Reading a nanobody interface through its mutations

The starting design is a nanobody modelled against a putative restriction endonuclease domain-containing protein from a candidate division KSB1 bacterium.

Target sequence: MAPDLAIEILSPSASFDKVMEKVEEYLPAGVKIVWLIISSTREVLACKPEGKHSVRDVLTAPELLPGFALPVQDIFAGVEAAPVSQ

Starting nanobody: QVQLQESGGGLVQAGGSLRLSCAASGSIFRLYPTGWYRQAPGKEREFVAGIILVAYTDYADSVKGRFTISRDNAKNTVYLQMNSLKPEDTAVYYCAVGRAVRITGEPSPDIVVDYWGQGTQVTVSS

Folding the sequences together gives this model.
């Protein structure tokens, strides 16, 4: 039985292509939403069979988690953003 | 490799309280779905409480209003506060972490477990 929601984390050292391969395995297997947490940009990529959507403000999933609303910055609370290298 | 360590179990009289802790090695733990499960003798392991990220919590019906799951991201630790304990709460309690959950109604969510803790015994005497 496939899960309904999966969370994957893209750390700065991880390959985006490798993580997206995993996301593309979840969705055909029946997972309804994959949340890809992108720590470097402090955003979430919400991945669904119908498409992918970047979330930078408030994360919701009314189809799976009614009433869930989480400011994306709260996912990263207690973690200082790395300075942008110039 | 994630390693999970539970603590806080023990013997307590009915009506009493215990607080379980689940500490994990590794910084990734604080973002993954985390839950508590329990297994009484002769029964299957069952979901008790779960937390997704830092905000979404849910509970098995049998513990709602008595148990509270919480997370301290800074300490990479998940807690289960157990109040108003009953003899039927007697079980080994396991911390569990996984990347995926099933939303199957009540009780829900159920974590697809990647890592289990060793378990901590909770015994509630009448």
């Amino acid at each position: 039985m496939a899960p309904d929601l999966a969370i994957e984390i893209l750390s700065p050292s991880a390959s985006f292509d490798k993580v997206m391969e995993k996301v593309e395995e979840y969705l055909p297997a029946g997972v309804k939403i994959v949340w890809l947490i992108i720590s470097s940009t402090r955003e979430v990529l919400a991945c669904k069979p119908e498409g992918k959507h970047s979330v930078r403000d408030v994360l919701t999933a009314p189809e799976l988690l009614p009433g869930f609303a989480l400011p994306v910055q709260d996912i990263f609370a207690g973690v200082e953003a790395a300075p942008v290298s110039q | 490799q994630v390693q999970l360590q539970e603590s806080g179990g023990g013997l307590v009289q009915a009506g009493g309280s215990l607080r379980l802790s689940c500490a994990a090695s590794g910084s990734i733990f604080r973002l993954y779905p985390t839950g508590w499960y329990r297994q009484a003798p002769g029964k299957e392991r069952e979901f008790v409480a779960g937390i997704i990220l830092v905000a979404y919590t849910d509970y098995a019906d049998s513990v709602k209003g008595r148990f509270t799951i919480s997370r301290d991201n800074a300490k990479n630790t998940v807690y289960l506060q157990m109040n108003s304990l009953k003899p039927e709460d007697t079980a080994v309690y396991y911390c569990a972490v996984g990347r995926a959950v099933r939303i199957t109604g009540e009780p829900s969510p159920d974590i697809v477990v990647d890592y289990w803790g060793q378990g901590t015994q909770v015994t509630v005497s009448s």

Numbering is sequential along each chain, with no antibody scheme. The binder's CDR3 runs alongside a target strand, making backbone hydrogen bonds to Asp4, Leu5 and Ile7. CDR1 rests on target Ile7, Ile9 and Ile75, while CDR2 covers a hydrophobic patch that includes target Trp35, Leu65, Phe68 and Leu70.

However plausible they look, all structures and binding effects here are computed, and none is measured. Each variant mutates the binder and is compared with the working design, the best so far.

Q: Ile28 grazes target Ile9, and Ala100 packs against target Pro3 and Ala6. What does Ile28→Phe/Ala100→Ile do?

A: It ranks worse. Phe28 reaches target Ile9, Ser39, Val79 and Val84, and Ile100 meets target Pro3 and Tyr26, but binder Val101 stops packing on target Leu5. Extra bulk may disturb the paired strands.

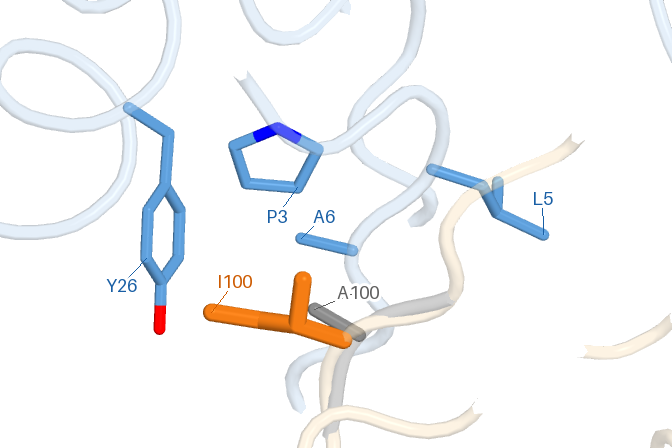
Ala100→Ile near target Pro3, Ala6 and Tyr26, with the old side chain gray, the new one orange and target residues blue. Each close-up shows one of several predicted models, with close polar atoms joined by dashes; only those that persist from model to model count as bonds in the text.

Q: Tyr56 lies against target Leu65 and Phe68, and Arg102 against target Pro3. How does Tyr56→Ile/Arg102→Ile fare?

A: It is inferior by the score. The pose shifts, and Ile102 adds target Ala6, while Ile56 keeps only Phe68. Isoleucine may cover that patch less well than a broad ring.

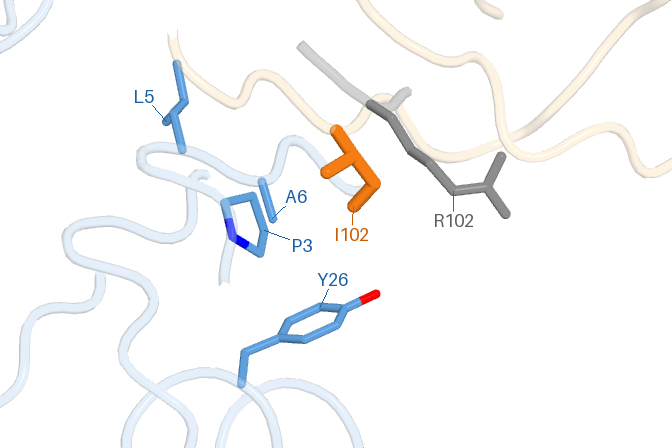
Arg102→Ile near target Pro3, Ala6 and Tyr26, with the old binder laid onto the new pose.

Q: Ile52 brushes target Leu5, Ile7 and Trp35, while Leu53 packs against target Ile7, Trp35, Leu70 and Ile75. What about Ile52→Thr/Leu53→Val?

A: This ranks far worse, and no reliable pose emerges. Shortening one side chain and making its neighbor polar probably weakens the hydrophobic center of the interface.

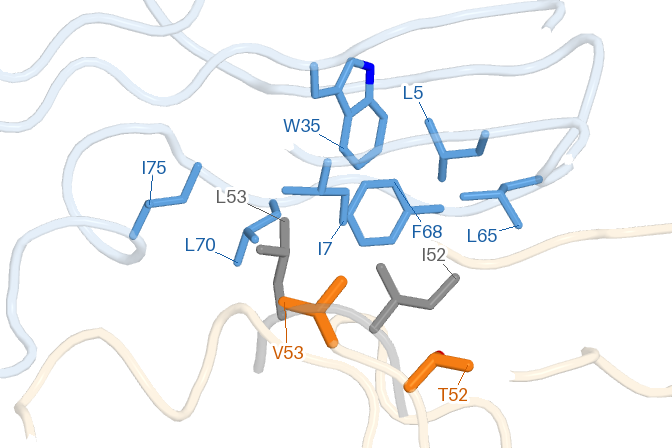
Ile52→Thr/Leu53→Val near target Ile7, Trp35, Leu70 and Ile75.

Q: With Tyr56 on target Leu65 and Phe68, and Arg102 on target Pro3, what happens with Tyr56→Ile/Arg102→Lys?

A: It is expected to hurt. Both new residues keep those partners, but the pose moves and binder Leu53 loses target Ile7 and Ile75. The mutation shared with the earlier attempt, Tyr56→Ile, is a suspect.

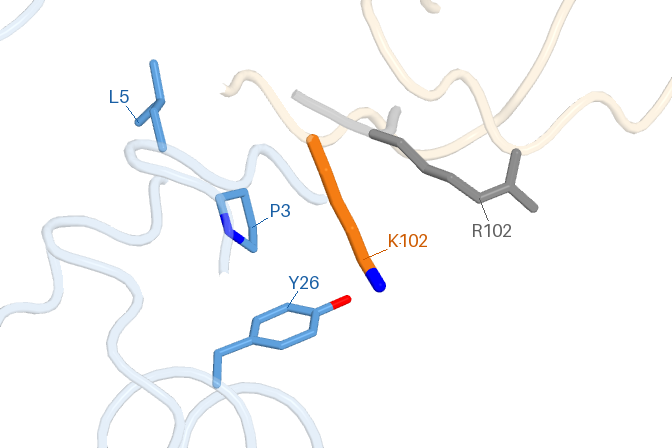
Arg102→Lys near target Pro3, Leu5 and Tyr26, with the old binder laid onto the new pose.

Q: Tyr32 rests on target Ile9, and Tyr56 on target Leu65 and Phe68. How does Tyr32→Ser/Tyr56→Lys compare?

A: The variant ranks worse. In a shifted pose, Ser32 hardly reaches Ile9 and Lys56 finds no stable partner. Small polar or charged groups seem poorly suited to these oily surfaces.

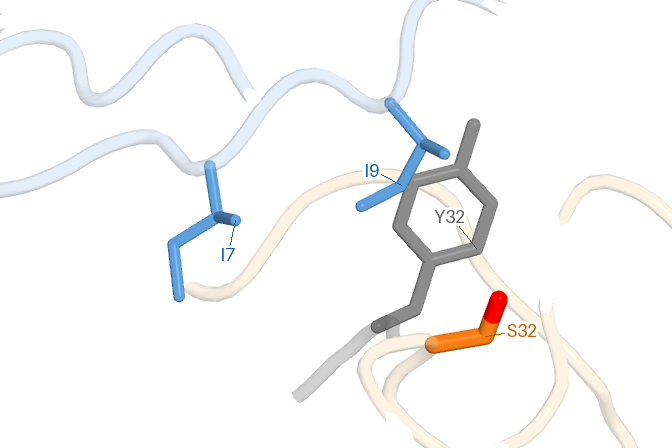
Tyr32→Ser beside target Ile7 and Ile9.

Q: Arg99 bonds backbone to backbone with target Ile7 and forms a salt bridge with Glu8, close to the like charge of target Lys22. Ala100 touches target Pro3 and Ala6. What follows from Arg99→Tyr/Ala100→Phe?

A: It is far inferior by the score and cannot be placed with confidence. The lost positive charge, two rings crowding the strand, or both could be responsible.

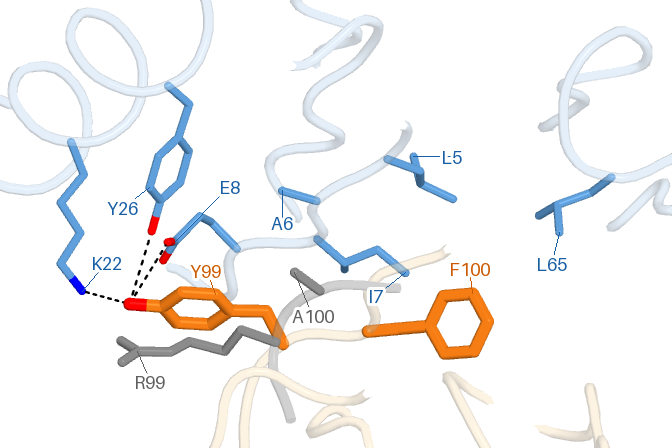
Arg99→Tyr/Ala100→Phe near target Ala6, Ile7, Glu8 and Lys22.

Q: Ile52 lightly touches target Leu5, Ile7 and Trp35, and Val54 sits on target Leu70. What does Ile52→Val/Val54→Ile change?

A: The ranking is about the same, so the working design stays. Val52 loses its slight contact with Trp35, and Ile54 adds target Asp74. These similar hydrophobic side chains appear tolerated together.

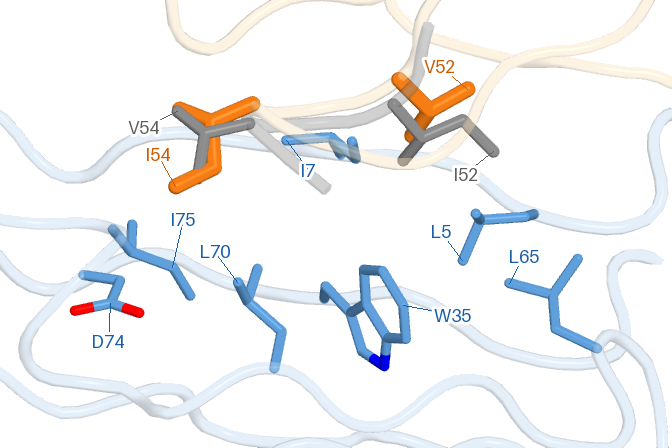
Ile52→Val/Val54→Ile near target Leu5, Ile7, Leu70 and Asp74.

Q: Ala100 and Arg102 both touch target Pro3, and Ala100 also meets Ala6. How does Ala100→Trp/Arg102→Val turn out?

A: It ranks far worse, with no trustworthy pose. All three variants enlarging Ala100 have lost ground, suggesting limited room there, although each carries a second mutation.

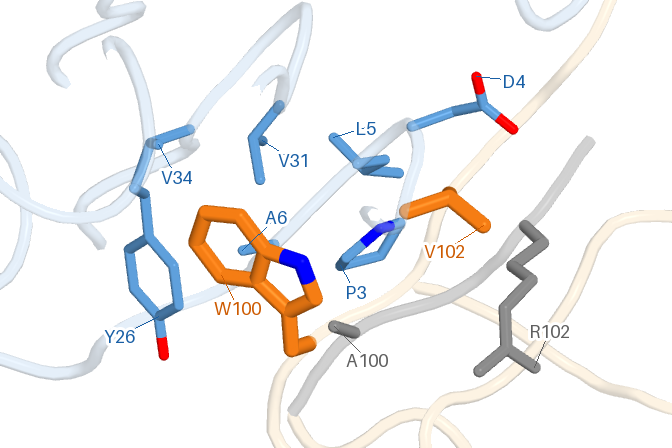
Ala100→Trp/Arg102→Val near target Pro3, Ala6 and Tyr26, with the variant laid onto the earlier pose.

Q: Arg99 pairs with target Ile7 and Glu8 near Lys22, while Thr104 has no lasting target contact. What comes of Arg99→Lys/Thr104→Gly?

A: It is superior by the score and becomes the working design. Lys99 keeps the backbone bond and salt bridge, packs against Glu8, and no longer lies close to Lys22. Gly104 makes no steady contact. Reduced repulsion or a more flexible loop could explain the gain.

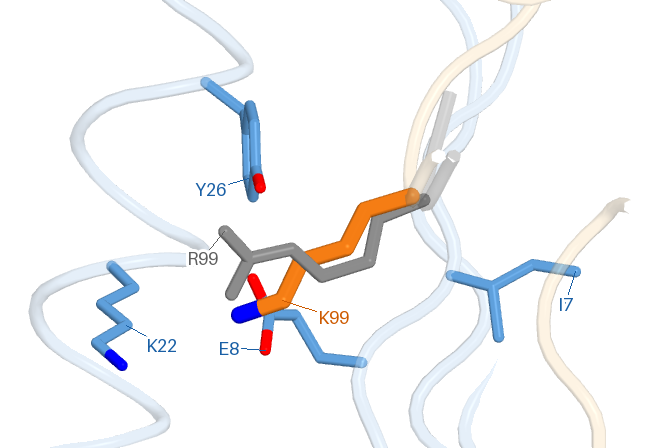
Arg99→Lys near target Ile7, Glu8 and Lys22.

Q: Tyr32 now touches target Ile7 and Ile9. Val101 bonds to the backbone of target Asp4 and Leu5 and packs on Leu5. What about Tyr32→Leu/Val101→Ala?

A: This is expected to hurt. Leu32 retains only Ile9, and Ala101 bonds to target Ile7 instead, without the Leu5 packing. Alanine may lack the bulk and strand preference that valine supplies.

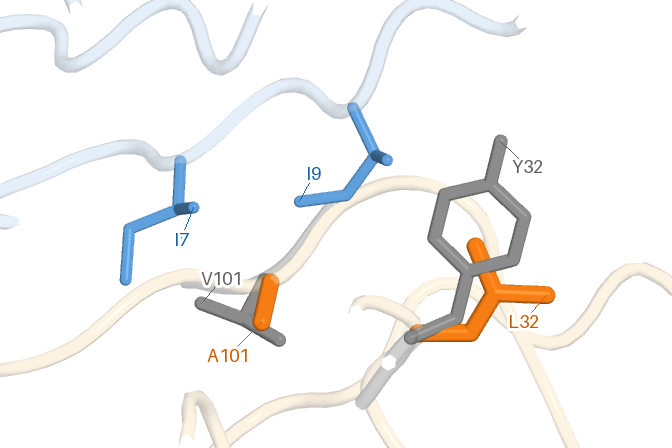
Tyr32→Leu/Val101→Ala near target Ile7 and Ile9, with the old binder laid onto the new pose.

Q: Tyr56 covers target Leu65 and Phe68, and Arg102 now hydrogen-bonds to the backbone of target Met1. How does Tyr56→Ile/Arg102→Phe rank?

A: It ranks far worse, and the pose is uncertain. Every replacement of Tyr56 has accompanied a decline, so this result need not count against Phe102.

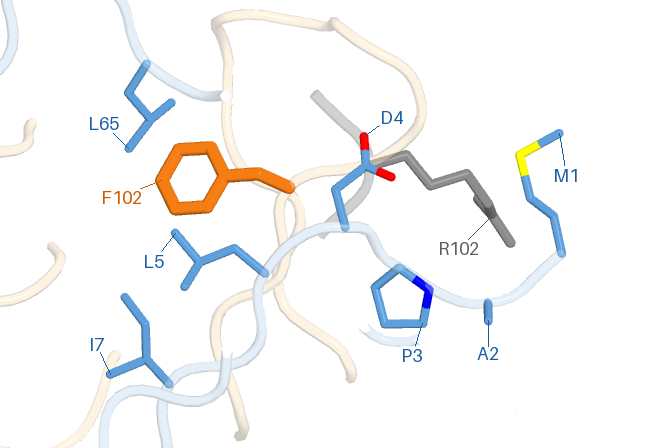
Arg102→Phe near target Met1, Pro3 and Leu5.

Q: Arg30 lies against target Val79, and Ala55 against target Leu70. What does Arg30→Ser/Ala55→Pro do?

A: It is inferior by the score. Ser30 loses steady contact, and Pro55 only grazes target Phe68. Binder residues 52 to 54 also shed contacts, suggesting that proline distorts CDR2.

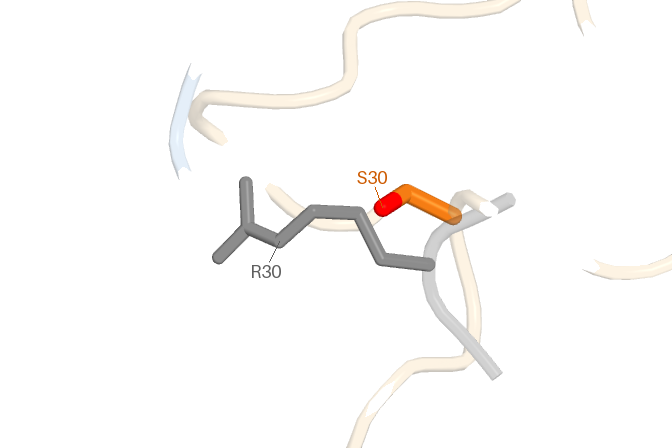
Arg30→Ser, with the old binder laid onto the new pose and no target residue near enough to draw.

Q: Leu53 spans target Ile7, Trp35, Leu70 and Ile75, while Val101 pairs with target Asp4 and Leu5. What happens with Leu53→Val/Val101→Tyr?

A: The variant ranks worse. Val53 touches only target Trp35 and Phe68, and Tyr101 keeps its backbone bonds but stops packing on Leu5. Valine is probably too short to fill leucine's place.

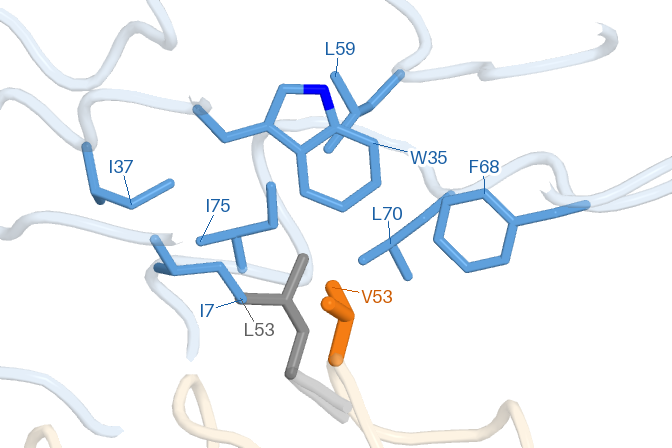
Leu53→Val near target Ile7, Trp35, Phe68 and Leu70.

Q: Arg30 touches target Val79, and Tyr32 touches target Ile7 and Ile9. How does Arg30→Trp/Tyr32→Lys fare?

A: It is expected to hurt. Trp30 keeps Val79 and Lys32 keeps Ile9, but binder Lys99 loses its salt bridge with target Glu8. A charge at 32 may suit its hydrophobic surroundings poorly.

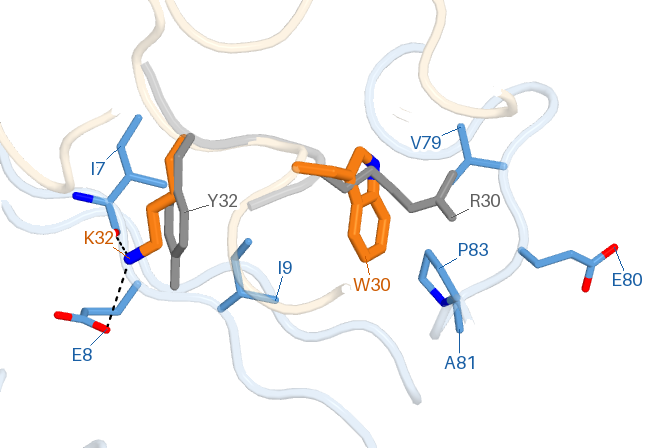
Arg30→Trp/Tyr32→Lys near target Ile7, Glu8, Ile9 and Val79.

Q: Arg102 bonds to target Met1. Ile103 bonds through its backbone to target Asp4 and packs on Asp4 and Leu65. What about Arg102→Asn/Ile103→Gln?

A: It is far inferior by the score. Asn102 and Gln103 form new hydrogen bonds to the backbone of target Asp4 and Glu63, respectively, but Gln103 trades Leu65 for Leu64. Polar bonds apparently do not repay the lost hydrophobic fit.

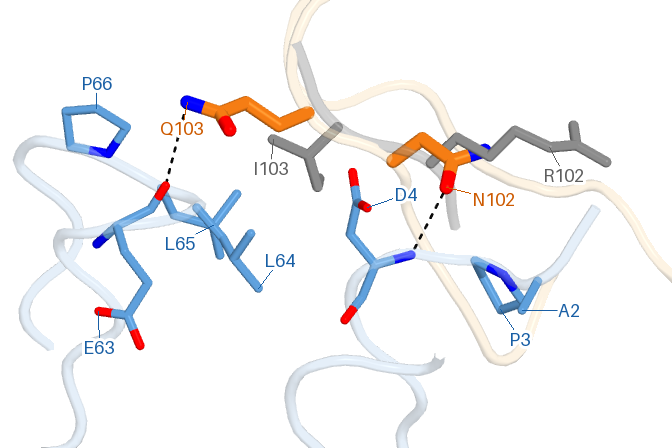
Arg102→Asn/Ile103→Gln near target Asp4, Glu63, Leu64 and Leu65.

Q: Ile52 now packs on target Leu5, and Ile103 on target Asp4 and Leu65. What follows from Ile52→Gln/Ile103→Leu?

A: It ranks far worse. The pose shifts, Gln52 just brushes target Leu65, and Leu103 packs on target Leu64 while keeping its bond to Asp4. Polarity at 52 or the loss of isoleucine's strand-favoring branch at 103 may be the cost.

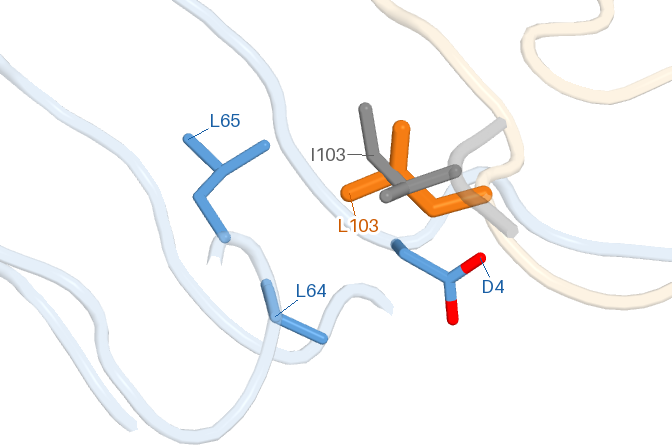
Ile103→Leu near target Asp4, Leu64 and Leu65.

Q: Tyr32 contacts target Ile7 and Ile9, and Arg102 bonds to target Met1. What does Tyr32→Leu/Arg102→Phe do?

A: It is expected to help and becomes the working design. The pose shifts, with Leu32 on Ile9 and Phe102 against target Pro3, Ala6 and Tyr26, a nonpolar surface that plausibly suits a ring. Binder Leu31 also gains target Phe76. Both mutations appeared earlier in losing pairs, so their effects seem to depend on context.

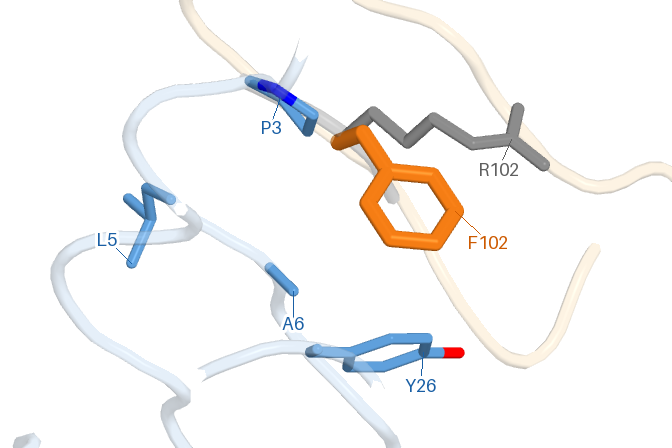
Arg102→Phe near target Pro3, Ala6 and Tyr26, with the old binder laid onto the new pose.

Q: Ile52 now only skims target Ile7, and Ala100 skims target Ile7 and Glu8. How does Ile52→Val/Ala100→Thr compare?

A: It ranks far worse. The pose moves, Val52 has no stable contact, and Thr100 lands on target Pro3 and Ala6, which Phe102 covers in the working design. Val52 was tolerated in an earlier pair, so enlarging Ala100 is the likelier cause.

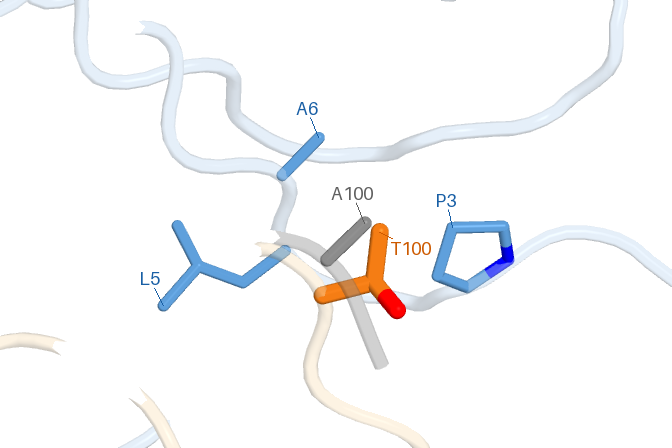
Ala100→Thr near target Pro3, Leu5 and Ala6, with the old binder laid onto the new pose.

The best design overall carries Tyr32→Leu/Arg99→Lys/Arg102→Phe/Thr104→Gly. It ranks far better than the start, and its predicted interface is moderately confident.

Final nanobody: QVQLQESGGGLVQAGGSLRLSCAASGSIFRLLPTGWYRQAPGKEREFVAGIILVAYTDYADSVKGRFTISRDNAKNTVYLQMNSLKPEDTAVYYCAVGKAVFIGGEPSPDIVVDYWGQGTQVTVSS

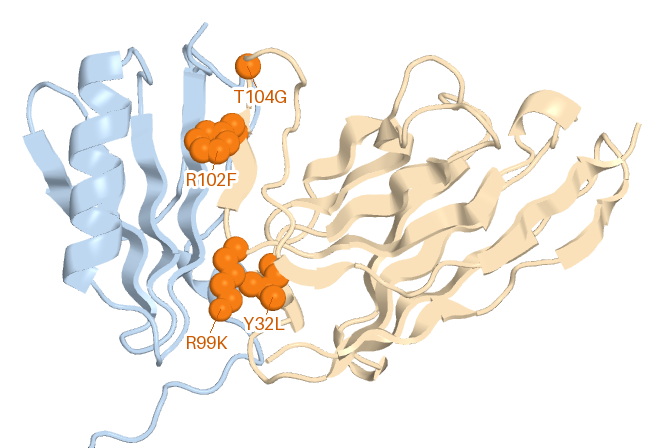
The final complex, with the target pale blue, the binder pale orange and side chains that differ from the start as orange spheres.

For this target, the predictions favor backbone pairing flanked by hydrophobic packing. In the final pose, the pairing has slid by two residues: binder Lys99 bonds to target Ile9, Val101 to Ile7, and Ile103 to Asp4 and Leu5. Along this stretch they favor lysine at 99, a small alanine at 100, branched hydrophobic residues at 101 and 103, and Phe102 against target Pro3, Ala6 and Tyr26.

In CDR2, they favor a full-length leucine at 53 against target Ile7, Trp35, Ile37 and Leu70, and the ring of Tyr56 over target Leu65 and Phe68. In CDR1, Leu31, Leu32 and Pro33 gather around target Ile9, while Arg30 reaches target Ala77 to Val79. Because every variant pairs two mutations, each preference remains an inference, but the predictions argue against enlarging position 100, shortening 53, replacing Tyr56, placing proline at 55, or putting small polar or charged residues at 32 and polar ones at 52 or 103.